User: What surface does this nanobody cover on its target, lipoprotein signal peptidase from Mediterraneibacter?

Target sequence: MKKNKFYPLAGTAVFLLDQWIKDYVEKNLKMGEKRKLAEKLELRRVHNPGICLGVFANKPEKVKKLTEVGTGIVTVTQMLTLLGNNHVLKKAGITLAAAGAWSNLADRYHKEKVVDYIGIKTEKKKLEQVTYNLGDFAIGAGGVLWVLGSMFKKGKEL

Starting nanobody: QVQLVETGGGLVQAGGSLRLSCAASGRTFNLYLMAWFRQAPGTEREFVALIEYYGDTDYADSVKGRFVISRDNDKNMAYLQMNSLKSEDTAIYYCGAQRYYGGYYDNYEDMIDYWGQGTQVTVSS

Predicted structure:
């Protein structure tokens, strides 16, 4: 019995959670405002018009197109991975990555920039300037899981 | 290589209004952020208002509800409509710009790559 409908539900939940946090930050924080979450963690309201670290921030059409292409590739990869005999890590990884990719793409279509809200306090000012969202972590962790799951040649679930 | 020129400063009576303009020239397309700061004699320069390329704004608490910042991206212009002026608003007003998004900053002044020369606003009682 295949449990393939479990992965789309989990992906949707990740997407909705990230979007809910983004909406909360947009309504309750001023631009650039920060609130302490933990000793080294901050809740911030940051609009990222570019990709990583604001790359291409002055080229919104290029950023939107790159995000669309990347999200499309991940979505097709997710469909192929879920329909095939693949390891659960590979299925979970691509589902997580797709959820994050779609969450950031939705921001690009509705706001023309991505909302970032997780800041990490550190002594290195360049690293402290970077702000993240759950979609970013989902893309990163999903990619790692997808690679690890691809190392298992048999696609049988255990 | 961005030059910013402020215009519209002058003398105005308390309760009056004034509109400042900031014209950007040079390599100016897609300036991410334009902002206004001010400096009164004997004080440090302080943030007044900012506007991002996509229209998001922020204001200092002292000017909220009285000042409105706007921009025209096609003309590379930023504007500061100053209403209900008070004697405390007397200062040199500076236009600032950030060319590229630089991430999170604790202080808005640190975001600014280019500064104008300033324009005097004097509010008489």
């Amino acid at each position: 019995m295949k449990k393939n409908k479990f992965y789309p539900l989990a992906g949707t939940a990740v997407f909705l959670l990230d979007q809910w946090i983004k909406d909360y930050v947009e309504k309750n924080l001023k631009m650039g405002e920060k609130r302490k979450l933990a000793e080294k963690l901050e809740l911030r309201r940051v609009h990222n018009p570019g990709i990583c670290l604001g790359v291409f921030a002055n080229k919104p059409e290029k950023v939107k197109k790159l995000t669309e292409v990347g999200t499309g590739i991940v979505t097709v990869t997710q469909m192929l991975t879920l329909l095939g005999n693949n390891h659960v890590l590979k299925k979970a990884g691509i589902t997580l990555a797709a959820a994050g990719a779609w969450s950031n793409l939705a921001d690009r279509y509705h706001k023309e920039k991505v909302v970032d809200y997780i800041g990490i306090k550190t002594e290195k000012k360049k690293l402290e300037q970077v702000t993240y969202n759950l979609g970013d972590f989902a893309i990163g962790a999903g990619g790692v899981l997808w690679v690890l799951g691809s190392m298992f040649k048999k696609g049988k679930e255990l | 290589q961005v030059q910013l020129v402020e215009t519209g400063g002058g003398l105005v009576q308390a309760g009056g209004s004034l509109r400042l303009s900031c014209a950007a020239s040079g390599r100016t397309f897609n300036l991410y952020l334009m902002a206004w700061f001010r400096q009164a004699p004997g004080t440090e320069r302080e943030f007044v208002a900012l506007i991002e390329y996509y229209g998001d704004t922020d204001y200092a608490d002292s000017v909220k509800g009285r000042f409105v910042i706007s921009r025209d991206n096609d003309k590379n212009m930023a504007y500061l409509q100053m209403n209900s002026l008070k004697s405390e608003d007397t200062a040199i007003y500076y236009c600032g710009a950030q060319r590229y998004y630089g991430g999170y900053y604790d202080n808005y002044e640190d975001m600014i790559d280019y500064w104008g020369q300033g324009t005097q606003v004097t509010v008489s009682s």

Model: The patch is mostly loops, with a short strand and parts of helices. All structures and outcomes here are computed predictions, with no assay behind them. Numbering runs sequentially along each chain, without an antibody scheme. The starting design has no reliable pose.

User: Each trial edits the best design so far and is compared with it. What do Asp56Asn and Asp58Tyr in CDR2 do?

Model: The predicted effect is negative, so the start is kept. Two negative charges go, but neither design docks convincingly, leaving no contacts to explain the result.

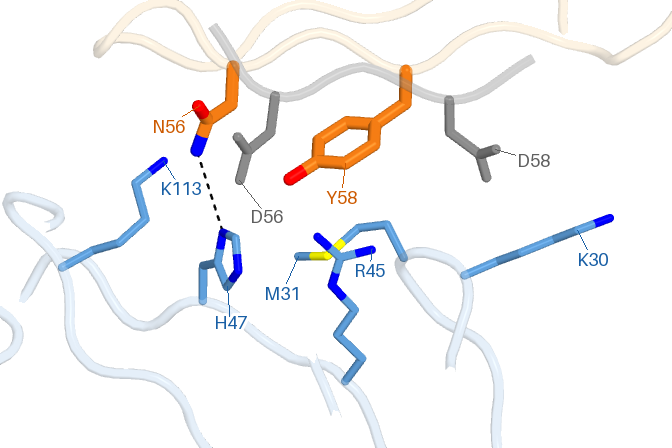
Asp56Asn and Asp58Tyr near target Met31, His47 and Lys113, with old side chains gray, new ones orange and target residues blue. Here and below, any dashes link polar atoms that lie close in one sampled model; the text follows the consensus of the predictions, so the two can differ.

User: What about Tyr101Phe with Gly102Asp in CDR3?

Model: The modelled interface improves, and both edits carry forward. A credible pose appears, with Phe101 against target Val46, Asn48, Pro49 and Gly54, while Asp102 grazes target Gln129. That largely nonpolar patch plausibly suits a ring without a hydroxyl, though this trial cannot separate the edits.

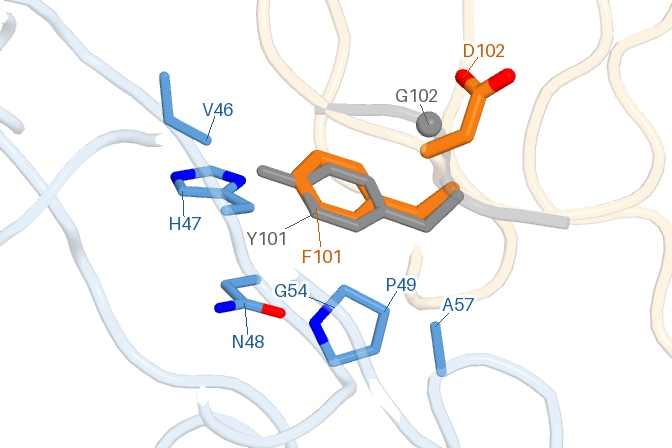
Tyr101Phe and Gly102Asp beside target Val46, Asn48, Pro49 and Gly54.

User: And Tyr104Glu with Tyr108Glu, also in CDR3?

Model: The modelled interface deteriorates sharply, and both are dropped. Tyr104 lies against target Arg44, Val46 and Gln129 and hydrogen-bonds to the backbones of Gly32 and Gln129. Tyr108 contacts target Met31 and Gly32, bonding to the Met31 backbone. With glutamates the pose becomes uncertain, perhaps because charged chains replace the rings' packing poorly.

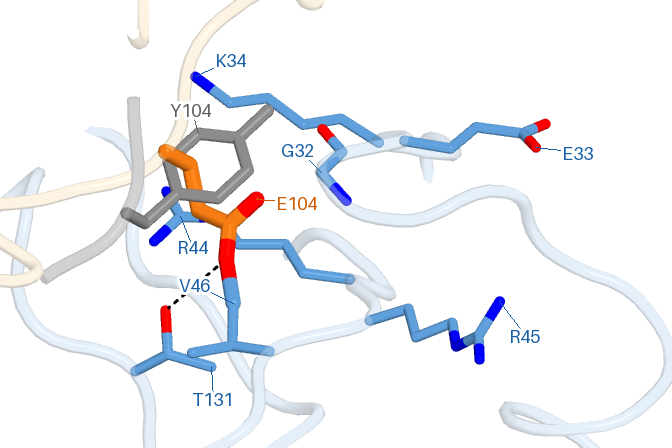
Tyr104Glu near target Gly32, Arg44 and Val46.

User: How does Phe101Met fare?

Model: This variant is expected to be a weaker binder, so Phe101 stays. The ring's seat on target Val46 to Pro49 gives way to no dependable pose. Methionine is also hydrophobic, which suggests that a flat, rigid shape matters.

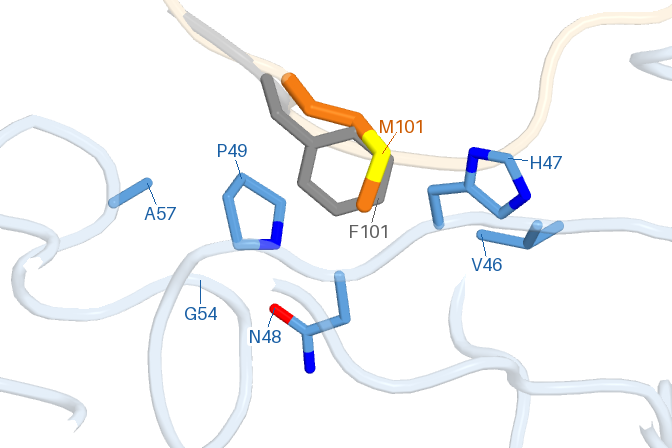
Phe101Met beside target Val46, Asn48 and Pro49.

User: What does Asp106Glu do in CDR3?

Model: The predicted effect is neutral, and Asp106 remains. Either acid forms a salt bridge with target Lys34, whose flexible side chain can probably accommodate both lengths.

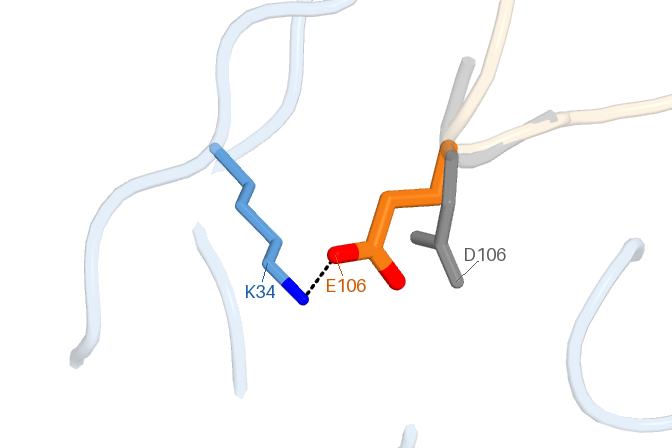
Asp106Glu beside target Lys34.

User: What happens with Tyr108Gly?

Model: The predicted effect is strongly negative, so the edit is discarded. Glycine has no side chain to cover target Met31 and Gly32 or reach the Met31 backbone, and the docking becomes unreliable. It may also loosen CDR3.

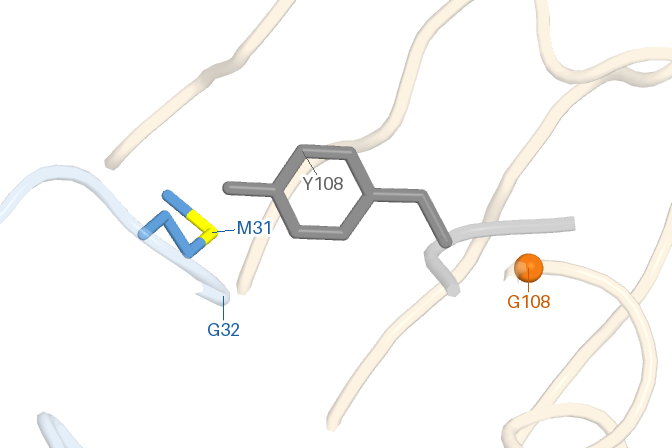
Tyr108Gly beside target Met31 and Gly32.

User: And Glu52Tyr in CDR2 with Tyr108Asp?

Model: This design is expected to be a much weaker binder and is set aside. Glu52 touches target Met31 and hydrogen-bonds to His47, while Tyr108 covers Met31. The variant has no trustworthy pose. A ring might crowd position 52, but losing bulk at 108 could suffice.

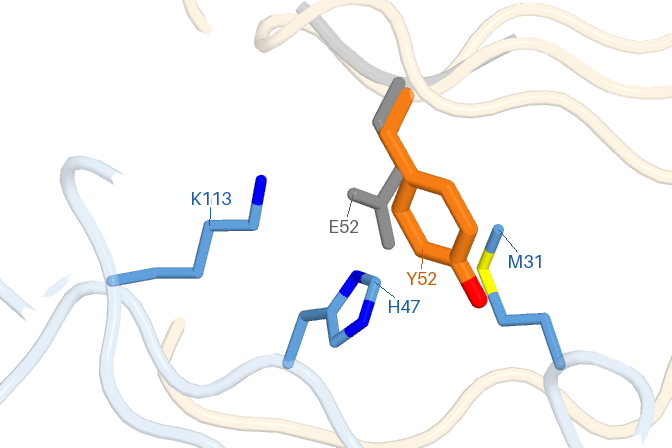
Glu52Tyr near target Met31 and His47, with the variant laid onto the earlier pose.

User: What about Tyr54Ile in CDR2 with Tyr104His?

Model: The modelled interface deteriorates badly, and neither is kept. Tyr54 rests on target Glu112, and Tyr104 spans Gly32 to Gln129; after the edits, placement is uncertain. Histidine may be too short to reproduce the tyrosine's contacts, though either edit could be responsible.

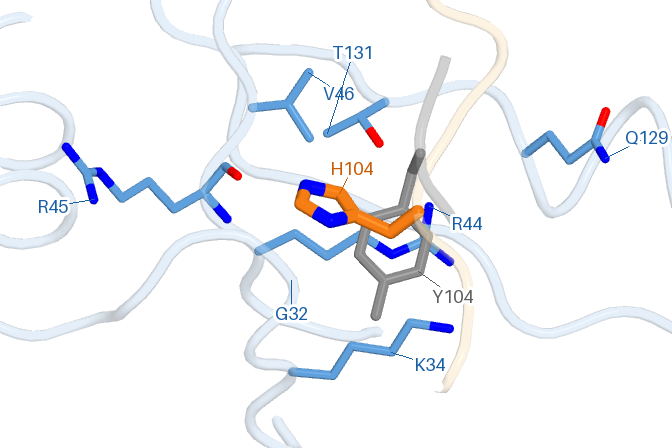
Tyr104His among target Gly32, Arg44, Val46 and Gln129.

User: How about Asp58Gln with Tyr105His in CDR3?

Model: The predicted effect is positive, making this the best design so far. Asp58 touches only target Met31, whereas the longer, neutral Gln58 also reaches Lys30. His105 brushes target Gly32 as well as the Gln129 that tyrosine grazed, and binder Met111 gains contact with Met31. Fuller coverage of this loop may explain the gain.

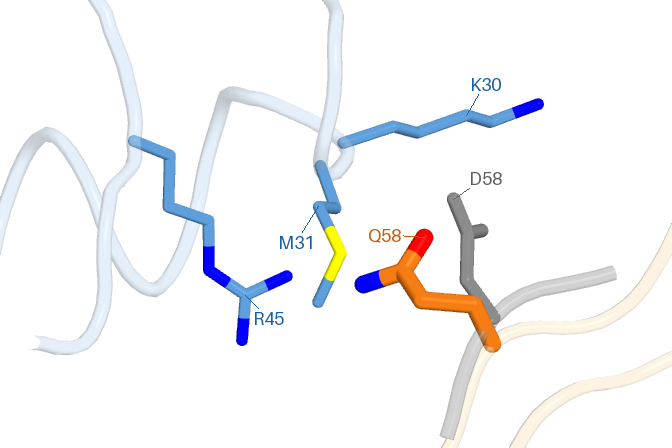
Asp58Gln beside target Lys30 and Met31.

User: What do Tyr54Arg and Gln58Tyr do?

Model: The variant is expected to be a far weaker binder, so both are rejected. Tyr54's contacts with target Pro60 and Glu112, and Gln58's with Lys30 and Met31, give way to an unreliable pose. Nearby target Lys113 might repel arginine, or tyrosine might fit poorly at 58.

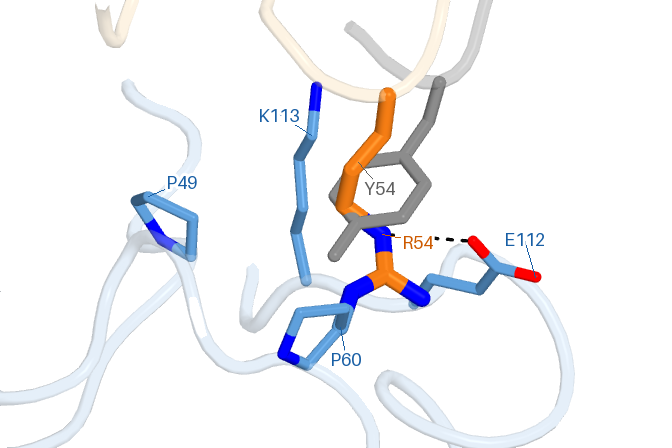
Tyr54Arg near target Pro60, Glu112 and Lys113.

User: And Phe101Tyr alone?

Model: The modelled interface deteriorates, and Phe101 stays. Tyrosine still covers target Val46 through Pro49 but touches Gly54 instead of Ala57. Binder Asn30 gains a hydrogen bond to the target Asn58 backbone, while binder Met111 leaves Met31. The hydroxyl, which finds no hydrogen bond, seems unwelcome here.

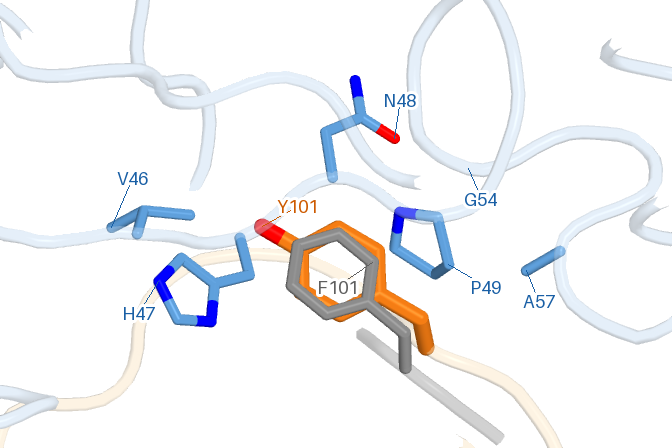
Phe101Tyr beside target Val46, Pro49, Gly54 and Ala57.

User: What does Tyr108Ile do?

Model: It is expected to give a stronger binder and is carried forward. Tyrosine packs against target Met31 and bonds to its backbone, whereas isoleucine only skims it, so the contacts do not explain the gain. Given the glycine and acid variants, hydrophobic bulk may matter here, perhaps by supporting CDR3.

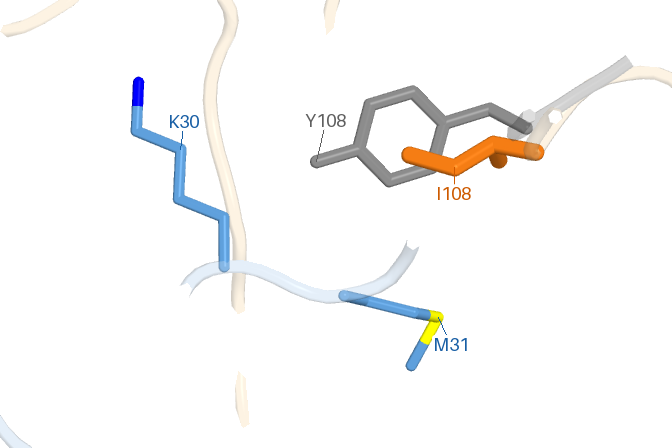
Tyr108Ile near target Lys30 and Met31.

User: What about Gln58Asp with Phe101Tyr?

Model: The predicted effect is negative, and both are dropped. Asp58 retains the hydrogen bond that Gln58 now makes to the target Met31 backbone, but loses the packing on Lys30 and Met31. Tyr101 exchanges target Ala57 for Leu53 and Gly54. Binder Leu33 and Tyr104 also lose packing on Met31 and Gly32, respectively. Phe101Tyr is unfavorable alone, so the share due to Gln58Asp is unclear.

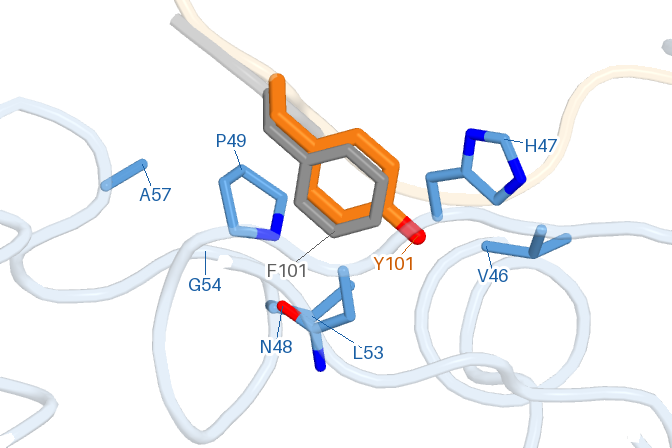
Phe101Tyr near target Pro49, Leu53, Gly54 and Ala57.

User: And Tyr32His in CDR1 with Asp106Glu?

Model: The modelled interface improves, and both join the best design so far. His32 stays against target Pro49 but lacks tyrosine's hydrogen bond to the His47 backbone. The longer Glu106 adds packing on target Lys34 to the salt bridge. Asp106Glu alone is neutral in an earlier design, so the gain may involve His32 or the combination.

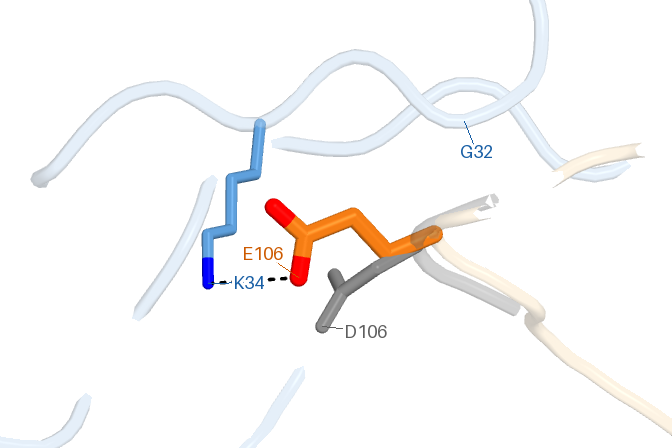
Asp106Glu near target Gly32 and Lys34.

User: How do Tyr54Phe and Tyr104Arg fare?

Model: The predicted effect is severely negative, and neither is adopted. The pose shifts, with Phe54 touching target Pro49, Pro60 and Lys113 besides Glu112. Arg104 loses the tyrosine's contacts and both hydrogen bonds, lying instead on target Glu128 near the like-charged Lys125. A few contacts form elsewhere, but binder Leu33, Asp56 and Asp61 lose their packing on Met31, packing on His47 and salt bridge with Lys30, respectively. Losing Tyr104 is the likely cause, though it is not isolated.

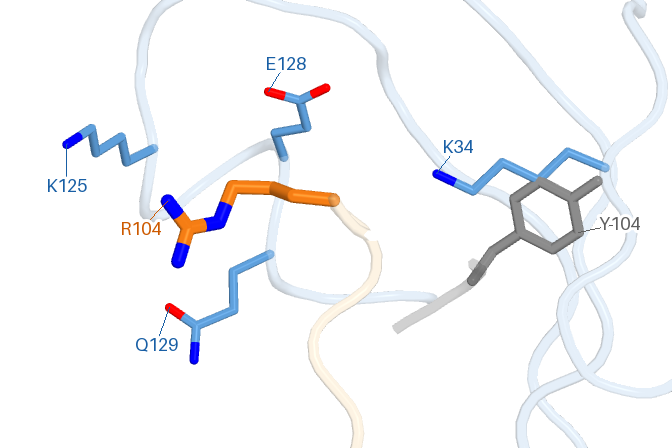
Tyr104Arg near target Lys125, Glu128 and Gln129, with the old binder laid onto the new pose.

User: Which design is best overall?

Model: The one carrying Tyr32His, Asp58Gln, Tyr101Phe, Gly102Asp, Tyr105His, Asp106Glu and Tyr108Ile. It has a confidently modelled interface and is expected to be a much stronger binder than the start.

Final sequence: QVQLVETGGGLVQAGGSLRLSCAASGRTFNLHLMAWFRQAPGTEREFVALIEYYGDTQYADSVKGRFVISRDNDKNMAYLQMNSLKSEDTAIYYCGAQRYFDGYHENIEDMIDYWGQGTQVTVSS

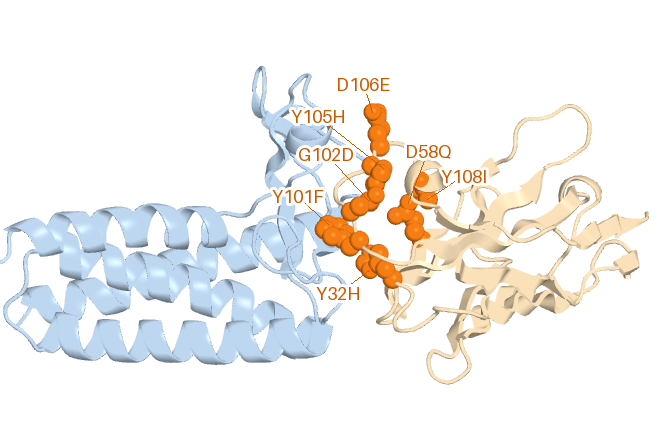
The final complex, with the target pale blue, the binder pale orange and side chains that differ from the start as orange spheres.

User: What does this target want from a binder?

Model: The predictions favor two aromatic anchors in CDR3. Phenylalanine at 101 covers target Val46, Asn48, Pro49 and Ala57, outperforming methionine and tyrosine. Tyrosine at 104 links target Gly32, Arg44, Val46 and Gln129; every variant replacing it fares far worse, though each carries a second edit.

Target Met31 is ringed by binder Leu33, Leu50, Glu52, Gln58 and Met111. Polar contacts complete the modelled interface: binder Glu52 and Asp56 with target His47, Asp56 with Lys113, Asp61 with Lys30, His105 with Gln129, and an acid at 106 with Lys34. Position 108 favors isoleucine despite little direct contact.

The predictions argue against glycine at 108 and, on the evidence of paired edits only, against acids at 108, charges at 104, tyrosine at 52 or 58, and replacing Tyr54.